Target, a STAS/SEC14 domain-containing protein from Aliiglaciecola: MSYRITVKDNLLHLQYIGYVNGLQVMQVINDPGFLPNLKKVDRAIFDFSNTDEVDLSFEEVKSFGTLGMVESNFIDSLHIIIILSSEAGRARAQHYVDATGTGKWKFDLVLTMQEAMQCFEK

Starting nanobody, numbered sequentially along the chain: EVQLVESGGGLVQAGGSLRLSCAASGSILNALVVGWYRQAPGKQRVVVASILLPTLTLYSNSVKGRFTISRDNAKNTVYLQMNSLKPEDTAVYYCWLLMENLKEYWGQGTQVTVSS

This is the structural model for those sequences.
């Protein structure tokens, strides 16, 4: 299980690779390349397209979304695109978005990087 | 500002137990995440156990069933009970808090050494 964080042109790209579980998400949250850079960008991609399995329970996803709600009070005007591993993951990703709630963040759920870049053009 | 001081580390025989404490200089009631991390020689620092929000606990597979994270908000202290210790558990253990204002705090670490 691994991930890669890159920042370019006011866009943070968080790419999960292989197997993903709640511990890997916690490792990302603590990574010095994540929250400090998320505060500096206006766009982010949470990219699950190169994952083999996403092992996140409903409870875990809601907890991470609630954390996102708190973060949105301190990270202004962020547009987040979630690239799903498959259409089957849409409901789980939507639970994260719903738990983040009415914060300042805008979300789109897509299946490809091409769709993600098109969302930023709207 | 919150300062964190870990204690309870030391040298212990395999199969033994230790209880780590992380005393905070201020209230931890508003901590979004509390956690214990460890760093073995030559390795990156990795999460061992965490409490996310009031009820969600997460453990690495290597410690599940042997370690227990807990928090005592009245004492502003986070604990890690470590049972059935193995030589592979040898590391510096760090306490970490993410507060509701998104500030994070680390302790200076406590050494745990498990001899075979």
């Amino acid at each position: 299980m691994s991930y890669r964080i890159t920042v370019k042109d006011n866009l943070l790209h968080l790419q999960y690779i292989g197997y993903v579980n709640g511990l890997q998400v916690m490792q990302v949250i603590n990574d010095p390349g994540f929250l400090p850079n998320l505060k500096k960008v206006d766009r982010a991609i949470f990219d699950f397209s190169n994952t083999d399995e996403v092992d996140l329970s409903f409870e875990e996803v809601k907890s991470f979304g609630t954390l996102g709600m708190v973060e949105s009070n301190f990270i202004d005007s962020l547009h987040i695109i979630i690239i799903l591993s498959s259409e089957a993951g849409r409901a789980r990703a939507q639970h994260y978005v719903d738990a983040t709630g009415t914060g300042k963040w805008k979300f789109d759920l897509v299946l490809t990087m091409q769709e993600a870049m098109q969302c930023f053009e709207k | 500002e919150v300062q964190l001081v870990e204690s309870g580390g030391g040298l212990v025989q395999a199969g033994g137990s230790l209880r780590l404490s992380c005393a905070a200089s201020g209230s931890i009631l508003n901590a979004l995440v509390v956690g214990w991390y460890r760093q073995a020689p030559g390795k990156q620092r990795v999460v061992v156990a965490s409490i996310l929000l009031p009820t969600l606990t997460l453990y690495s597979n290597s410690v599940k069933g042997r370690f227990t994270i807990s928090r005592d908000n009245a004492k502003n202290t986070v604990y890690l009970q470590m049972n059935s210790l193995k030589p592979e558990d040898t590391a510096v253990y760090y306490c970490w808090l993410l507060m509701e204002n998104l500030k994070e705090y680390w302790g200076q670490g406590t050494q745990v050494t498990v001899s075979s």

All structures and binding effects here were computed, and none of the nanobodies was made or assayed.

## Round 1

L53W+N101Y was expected to leave affinity about unchanged, so the starting design remained the parent sequence. In CDR2, Trp53 packed against the target's Thr66, which leucine had only grazed. In CDR3, Tyr101 met the target's Phe74, as asparagine had. Two backbone hydrogen bonds to target Gln27 disappeared while framework contacts formed, perhaps an even trade.

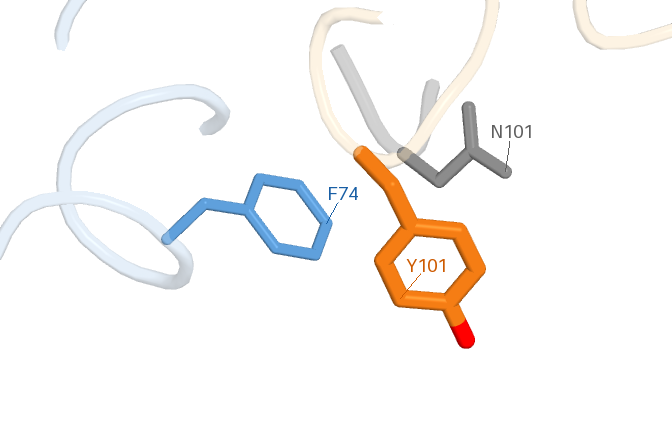
N101Y beside target Phe74, with the old side chain gray, the new one orange and target residues blue. Throughout, dashed lines are the polar contacts of just the one model drawn; the text goes by what most predictions agree on, which may be fewer bonds.

## Round 2

L56V+L102R was expected to reduce affinity and was dropped. Leu56 in CDR2 had rested on the target's Glu59 and Glu60, and Leu102 in CDR3 on its Glu71 and Phe74. The mutant could not be placed reliably on the target, leaving the cause uncertain.

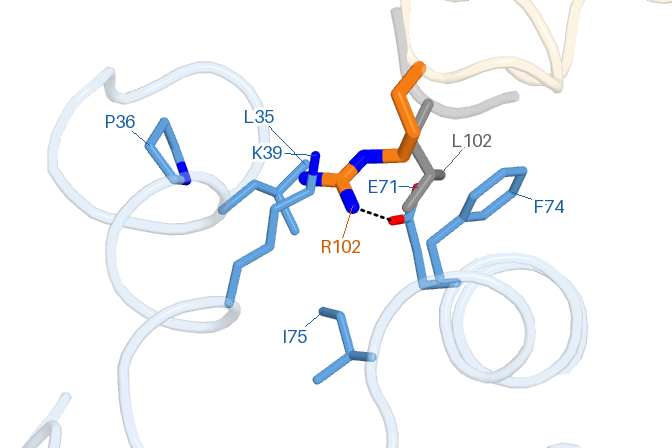
L102R with target Leu35, Pro36, Lys39, Glu71, Phe74 and Ile75.

## Round 3

L53H made little difference to expected affinity and was not kept. Leucine had brushed the target's Ser63 and Thr66, and histidine brushed only Ser63, so neither appeared to contribute much.

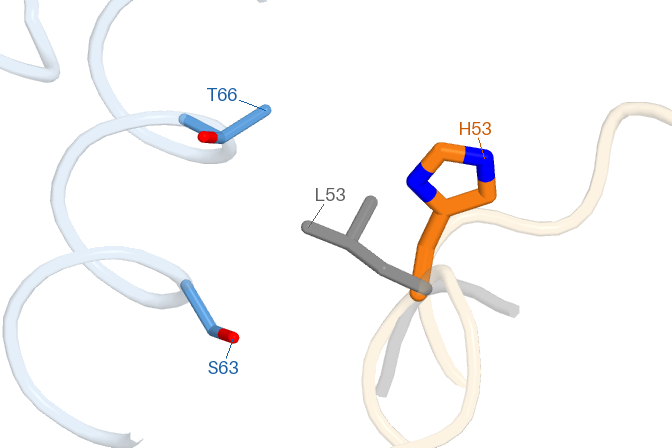
L53H near target Ser63 and Thr66.

## Round 4

V33I+E104Q was expected to enhance affinity greatly and became the parent sequence. In CDR1, the slightly longer Ile33 kept valine's contact with target Met26 and also reached Ile29. In CDR3, Gln104 lightly touched the target's Ile29, Asn30 and Leu35, where glutamate had grazed only Asn30. Better hydrophobic filling and removal of a charge near nonpolar residues were both plausible causes, but neither mutation was tried alone.

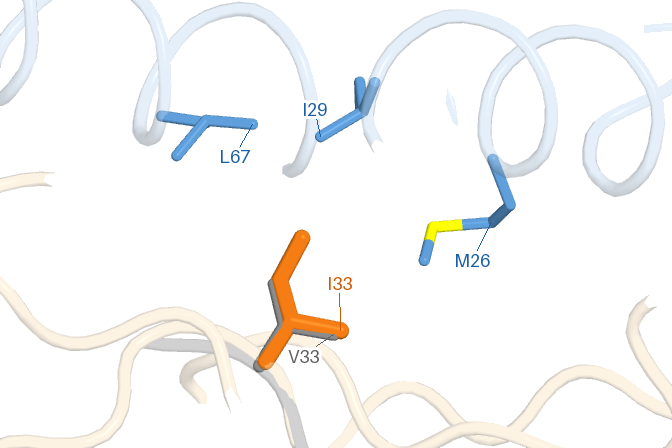
V33I with target Met26, Ile29 and Leu67.

## Round 5

With L53P, affinity was expected to rise, and the mutation was carried forward. Leucine had made only a glancing contact with target Ser63, whereas Pro53 formed a backbone hydrogen bond to it and packed against Thr66. Proline restricts the backbone and may have held CDR2 in a shape suited to that bond.

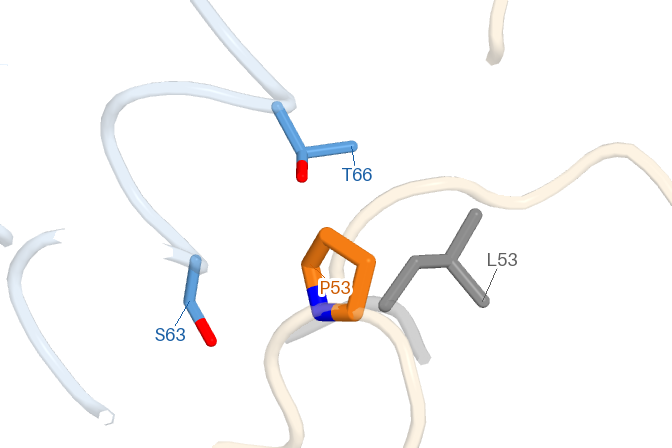
L53P beside target Ser63 and Thr66.

## Round 6

S50Y+Q104F was expected to reduce affinity sharply and was discarded. Ser50 in CDR2 had scarcely reached target Met26, while tyrosine pressed against Leu23 and Met26. Phe104 turned light contacts with the target's Ile29, Asn30 and Leu35 into full packing. However, the nanobody's Val47 lost its backbone hydrogen bond to target Gln27, suggesting that one or both rings had displaced the framework.

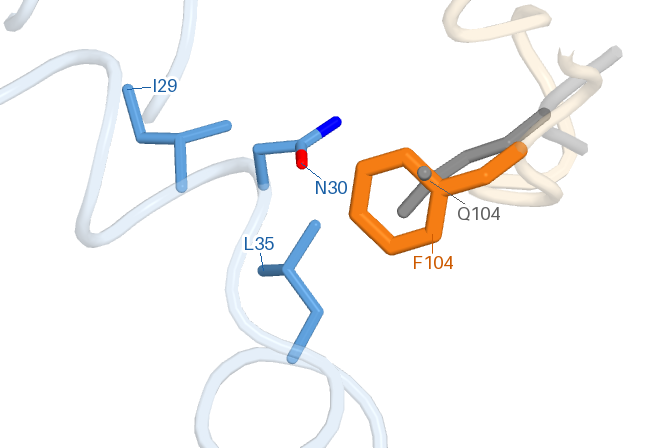
Q104F with target Ile29, Asn30 and Leu35.

## Round 7

For L52F, a large reduction in affinity was expected, and the parent sequence stood. Leu52 in CDR2 had nestled against the target's Met26, Ser63 and Phe64. Phenylalanine kept these and added Ile29, and other nanobody residues gained contacts too. The contacts did not explain the loss, though a rigid ring may have strained a site already filled by leucine.

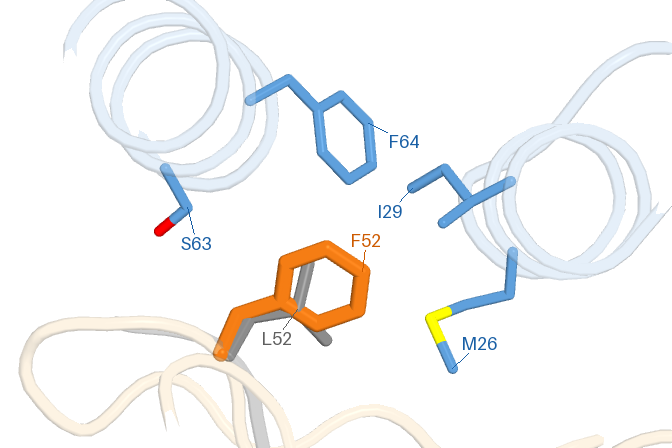
L52F among target Met26, Ile29, Ser63 and Phe64.

## Round 8

L58F+Y59L was expected to reduce affinity severely and was set aside. In CDR2, Phe58 kept leucine's contact with target Glu60 but exchanged Gly22 for Phe64, and Leu59 lost tyrosine's faint contact with Leu23. The nanobody's Trp96 gained a hydrogen bond to target Asn30, but the Val47 bond to Gln27 and the Pro53 packing on Thr66 vanished. The loop may have sat less well.

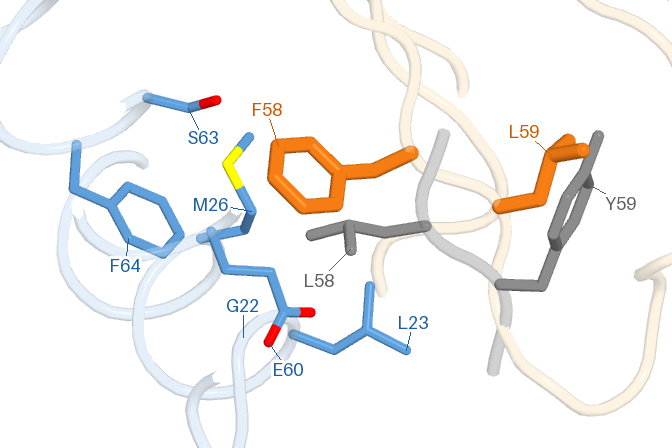
L58F+Y59L with target Gly22, Leu23, Met26, Glu60, Ser63 and Phe64.

## Round 9

Expected affinity held roughly steady with P54G, which was not adopted. Neither proline nor glycine at this CDR2 position touched the target consistently. The nanobody's Tyr37 gained a hydrogen bond to the backbone of target Met26, and Trp96 reached Ile29, without evident benefit.

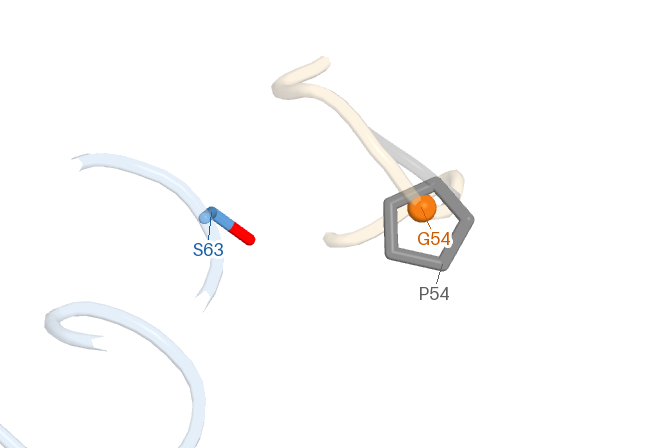
P54G near target Ser63.

## Round 10

T57P was expected to have little effect on affinity, and the parent sequence stayed. This CDR2 position made no lasting target contact before or after, which probably explained its tolerance.

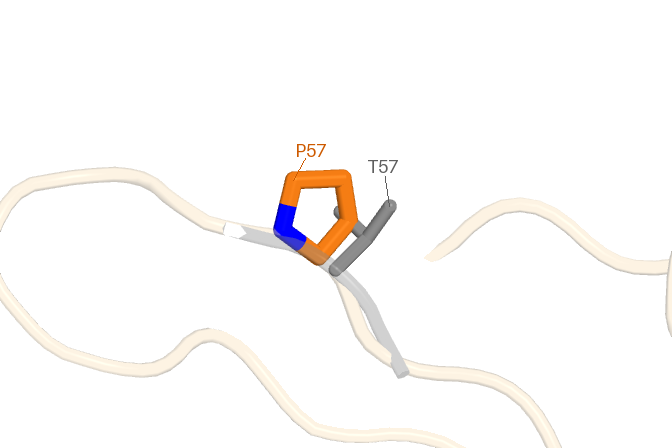
T57P, with no target residue close enough to draw.

## Round 11

Y59F+L102N was expected to reduce affinity and was not retained. Phe59 skimmed target Leu23 just as tyrosine had. Asn102 hydrogen-bonded to target Glu71 but gave up leucine's packing on Glu71 and Phe74. That lost nonpolar contact seemed the likelier cause, although it was not isolated.

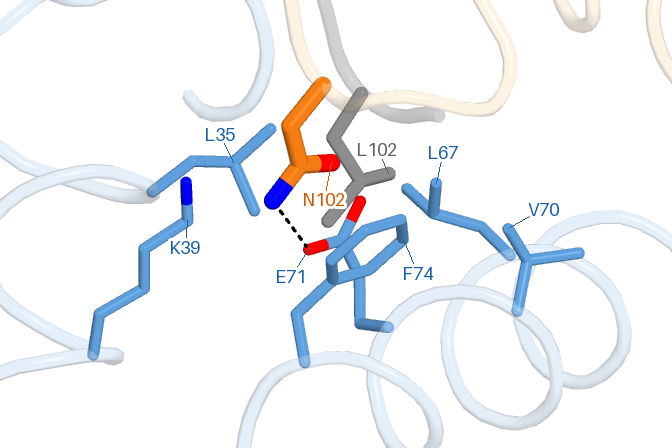
L102N with target Leu35, Lys39, Leu67, Val70, Glu71 and Phe74.

## Round 12

P53L+L98Y left expected affinity about level and was not carried forward. Restoring Leu53 removed the backbone hydrogen bond to target Ser63 and the packing on Thr66. In CDR3, Leu98 had only grazed the target's Ile29 and Leu67, whereas tyrosine packed against both, reached Leu35 and hydrogen-bonded to Glu71. Given round 5, a gain at position 98 may have offset the loss of proline.

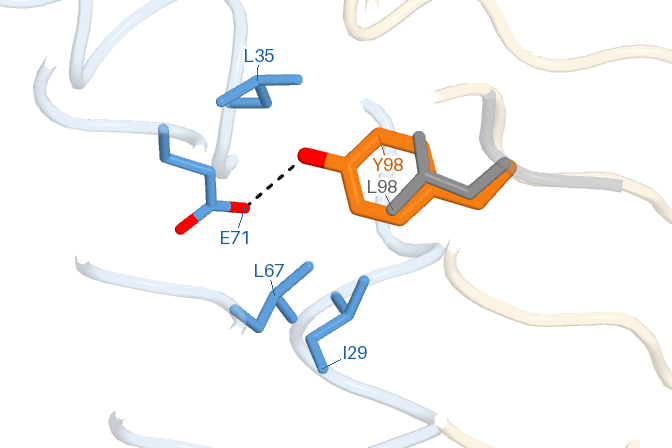
L98Y with target Ile29, Leu35, Leu67 and Glu71.

## Round 13

I33W was expected to reduce affinity by a wide margin and was dropped. Isoleucine had packed on target Met26, and tryptophan spread across Met26, Ile29, Phe64 and Leu67. Despite its wider reach, the indole was probably too bulky for this hydrophobic site.

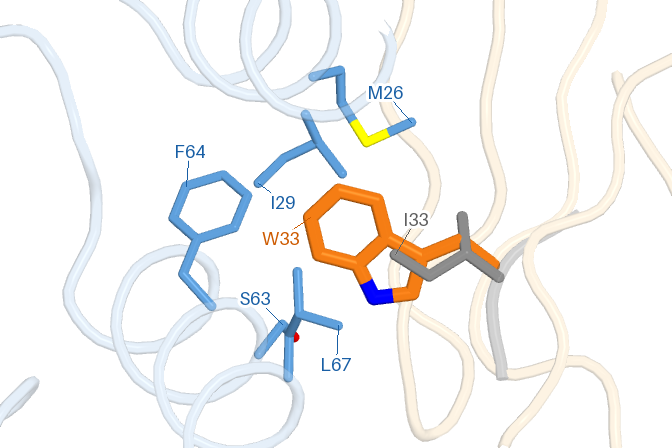
I33W among target Met26, Ile29, Ser63, Phe64 and Leu67.

## Round 14

A steep fall in affinity was expected from S50W+P53K, so the parent sequence was kept. Trp50 pushed against the target's Leu23 and Met26, while the nanobody lost the Val47 bond to Gln27, as in round 6, and the Leu58 contact with Gly22. Lys53 lacked proline's bond to target Ser63 and only brushed Thr66. Both mutations could have contributed.

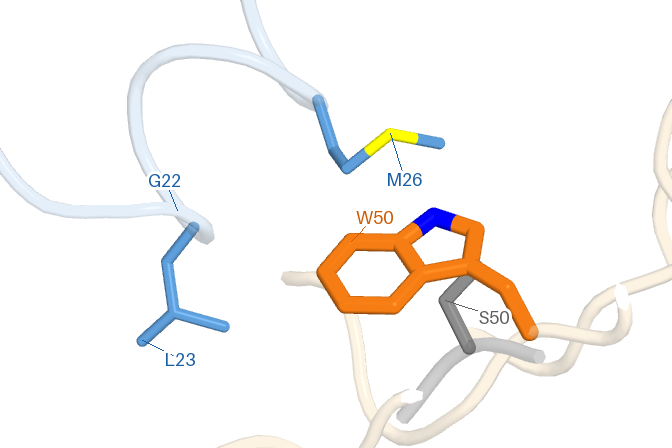
S50W with target Gly22, Leu23 and Met26.

## Round 15

P54G+L98Y was expected to enhance affinity and became the parent sequence. Gly54 again had no stable target contact. Tyr98 replaced leucine's light touches with packing on the target's Ile29, Leu35 and Leu67 and a hydrogen bond to Glu71, this time with Pro53 intact. Since P54G alone had been neutral, tyrosine probably supplied the gain, its ring suiting the nonpolar patch and its hydroxyl the neighboring carboxylate.

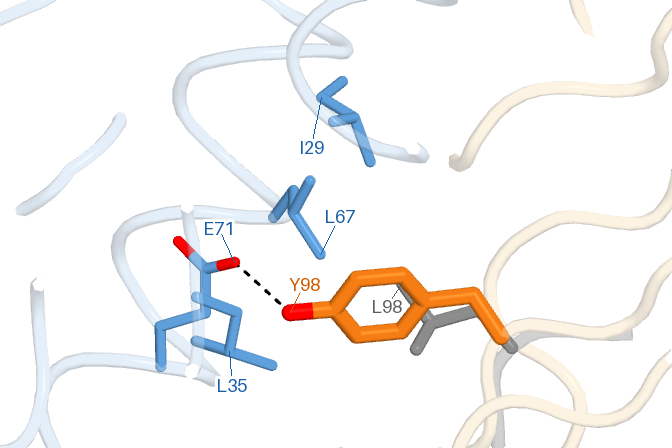
L98Y beside target Ile29, Leu35, Leu67 and Glu71.

## Round 16

S50I+L56W was expected to reduce affinity markedly and was discarded. Ile50 packed on target Met26, which serine had hardly touched, while the nanobody's Leu52 lost its own contact with that methionine. Trp56 lay against the target's Glu59 and Glu60, like leucine before it. New hydrogen bonds formed elsewhere, but crowding around Met26 may have outweighed them.

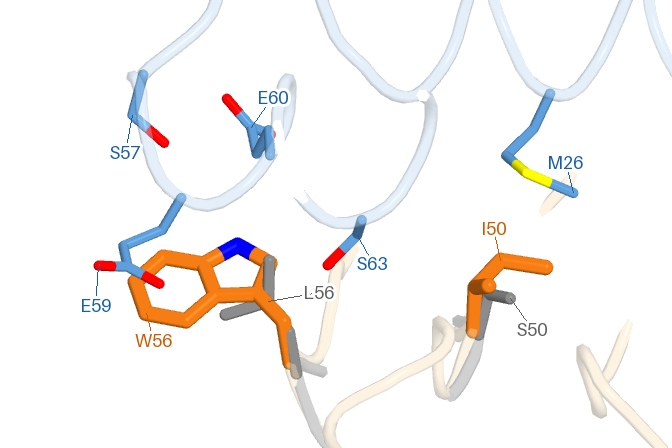
S50I+L56W with target Met26, Ser57, Glu59, Glu60 and Ser63.

## Round 17

Y98E+L102S brought a large expected reduction in affinity and was not kept. Glu98 gave up tyrosine's packing and hydrogen bond and put a negative charge beside target Glu71. Ser102 only skimmed the target's Leu35, Lys39, Glu71 and Phe74, all of which leucine had packed against. Repulsion and lost packing probably both mattered.

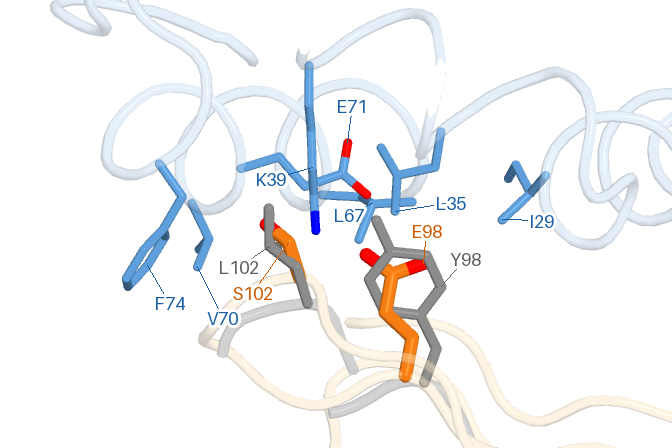
Y98E+L102S with target Ile29, Leu35, Lys39, Leu67, Val70, Glu71 and Phe74.

## What the predictions favored

The best design came from round 15 and carried V33I+L53P+P54G+L98Y+E104Q. Its interface was modelled with confidence, and its expected affinity was far above that of the starting nanobody.

Final sequence: EVQLVESGGGLVQAGGSLRLSCAASGSILNALIVGWYRQAPGKQRVVVASILPGTLTLYSNSVKGRFTISRDNAKNTVYLQMNSLKPEDTAVYYCWLYMENLKQYWGQGTQVTVSS

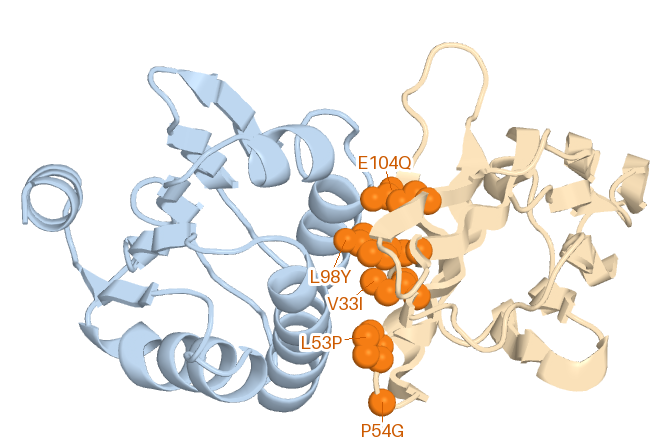
The final complex, with the target pale blue, the nanobody pale orange and side chains that differ from the start as orange spheres.

The predictions favored closely fitted nonpolar side chains on the target's helical face, with the nanobody's Ile33 and Leu52 around target Met26, and Leu56 and Leu58 alongside. They also favored Pro53 against target Ser63 and Thr66, Tyr98 linking the Ile29, Leu35 and Leu67 patch to Glu71, and Leu102 against Phe74. Neutral Gln104 belonged to a successful pair, while positions 54 and 57 tolerated the changes tried. In the framework, Tyr37, Arg45, Val47 and Trp106, together with Trp96 of CDR3, held the target's Leu23 to Asn30 stretch.

The predictions disfavored aromatic rings at nanobody positions 33 and 52, even though they added contacts. Enlarging Ser50, replacing Leu102 with a polar residue and placing an acid near target Glu71 also looked best avoided, though each was tried only alongside another mutation.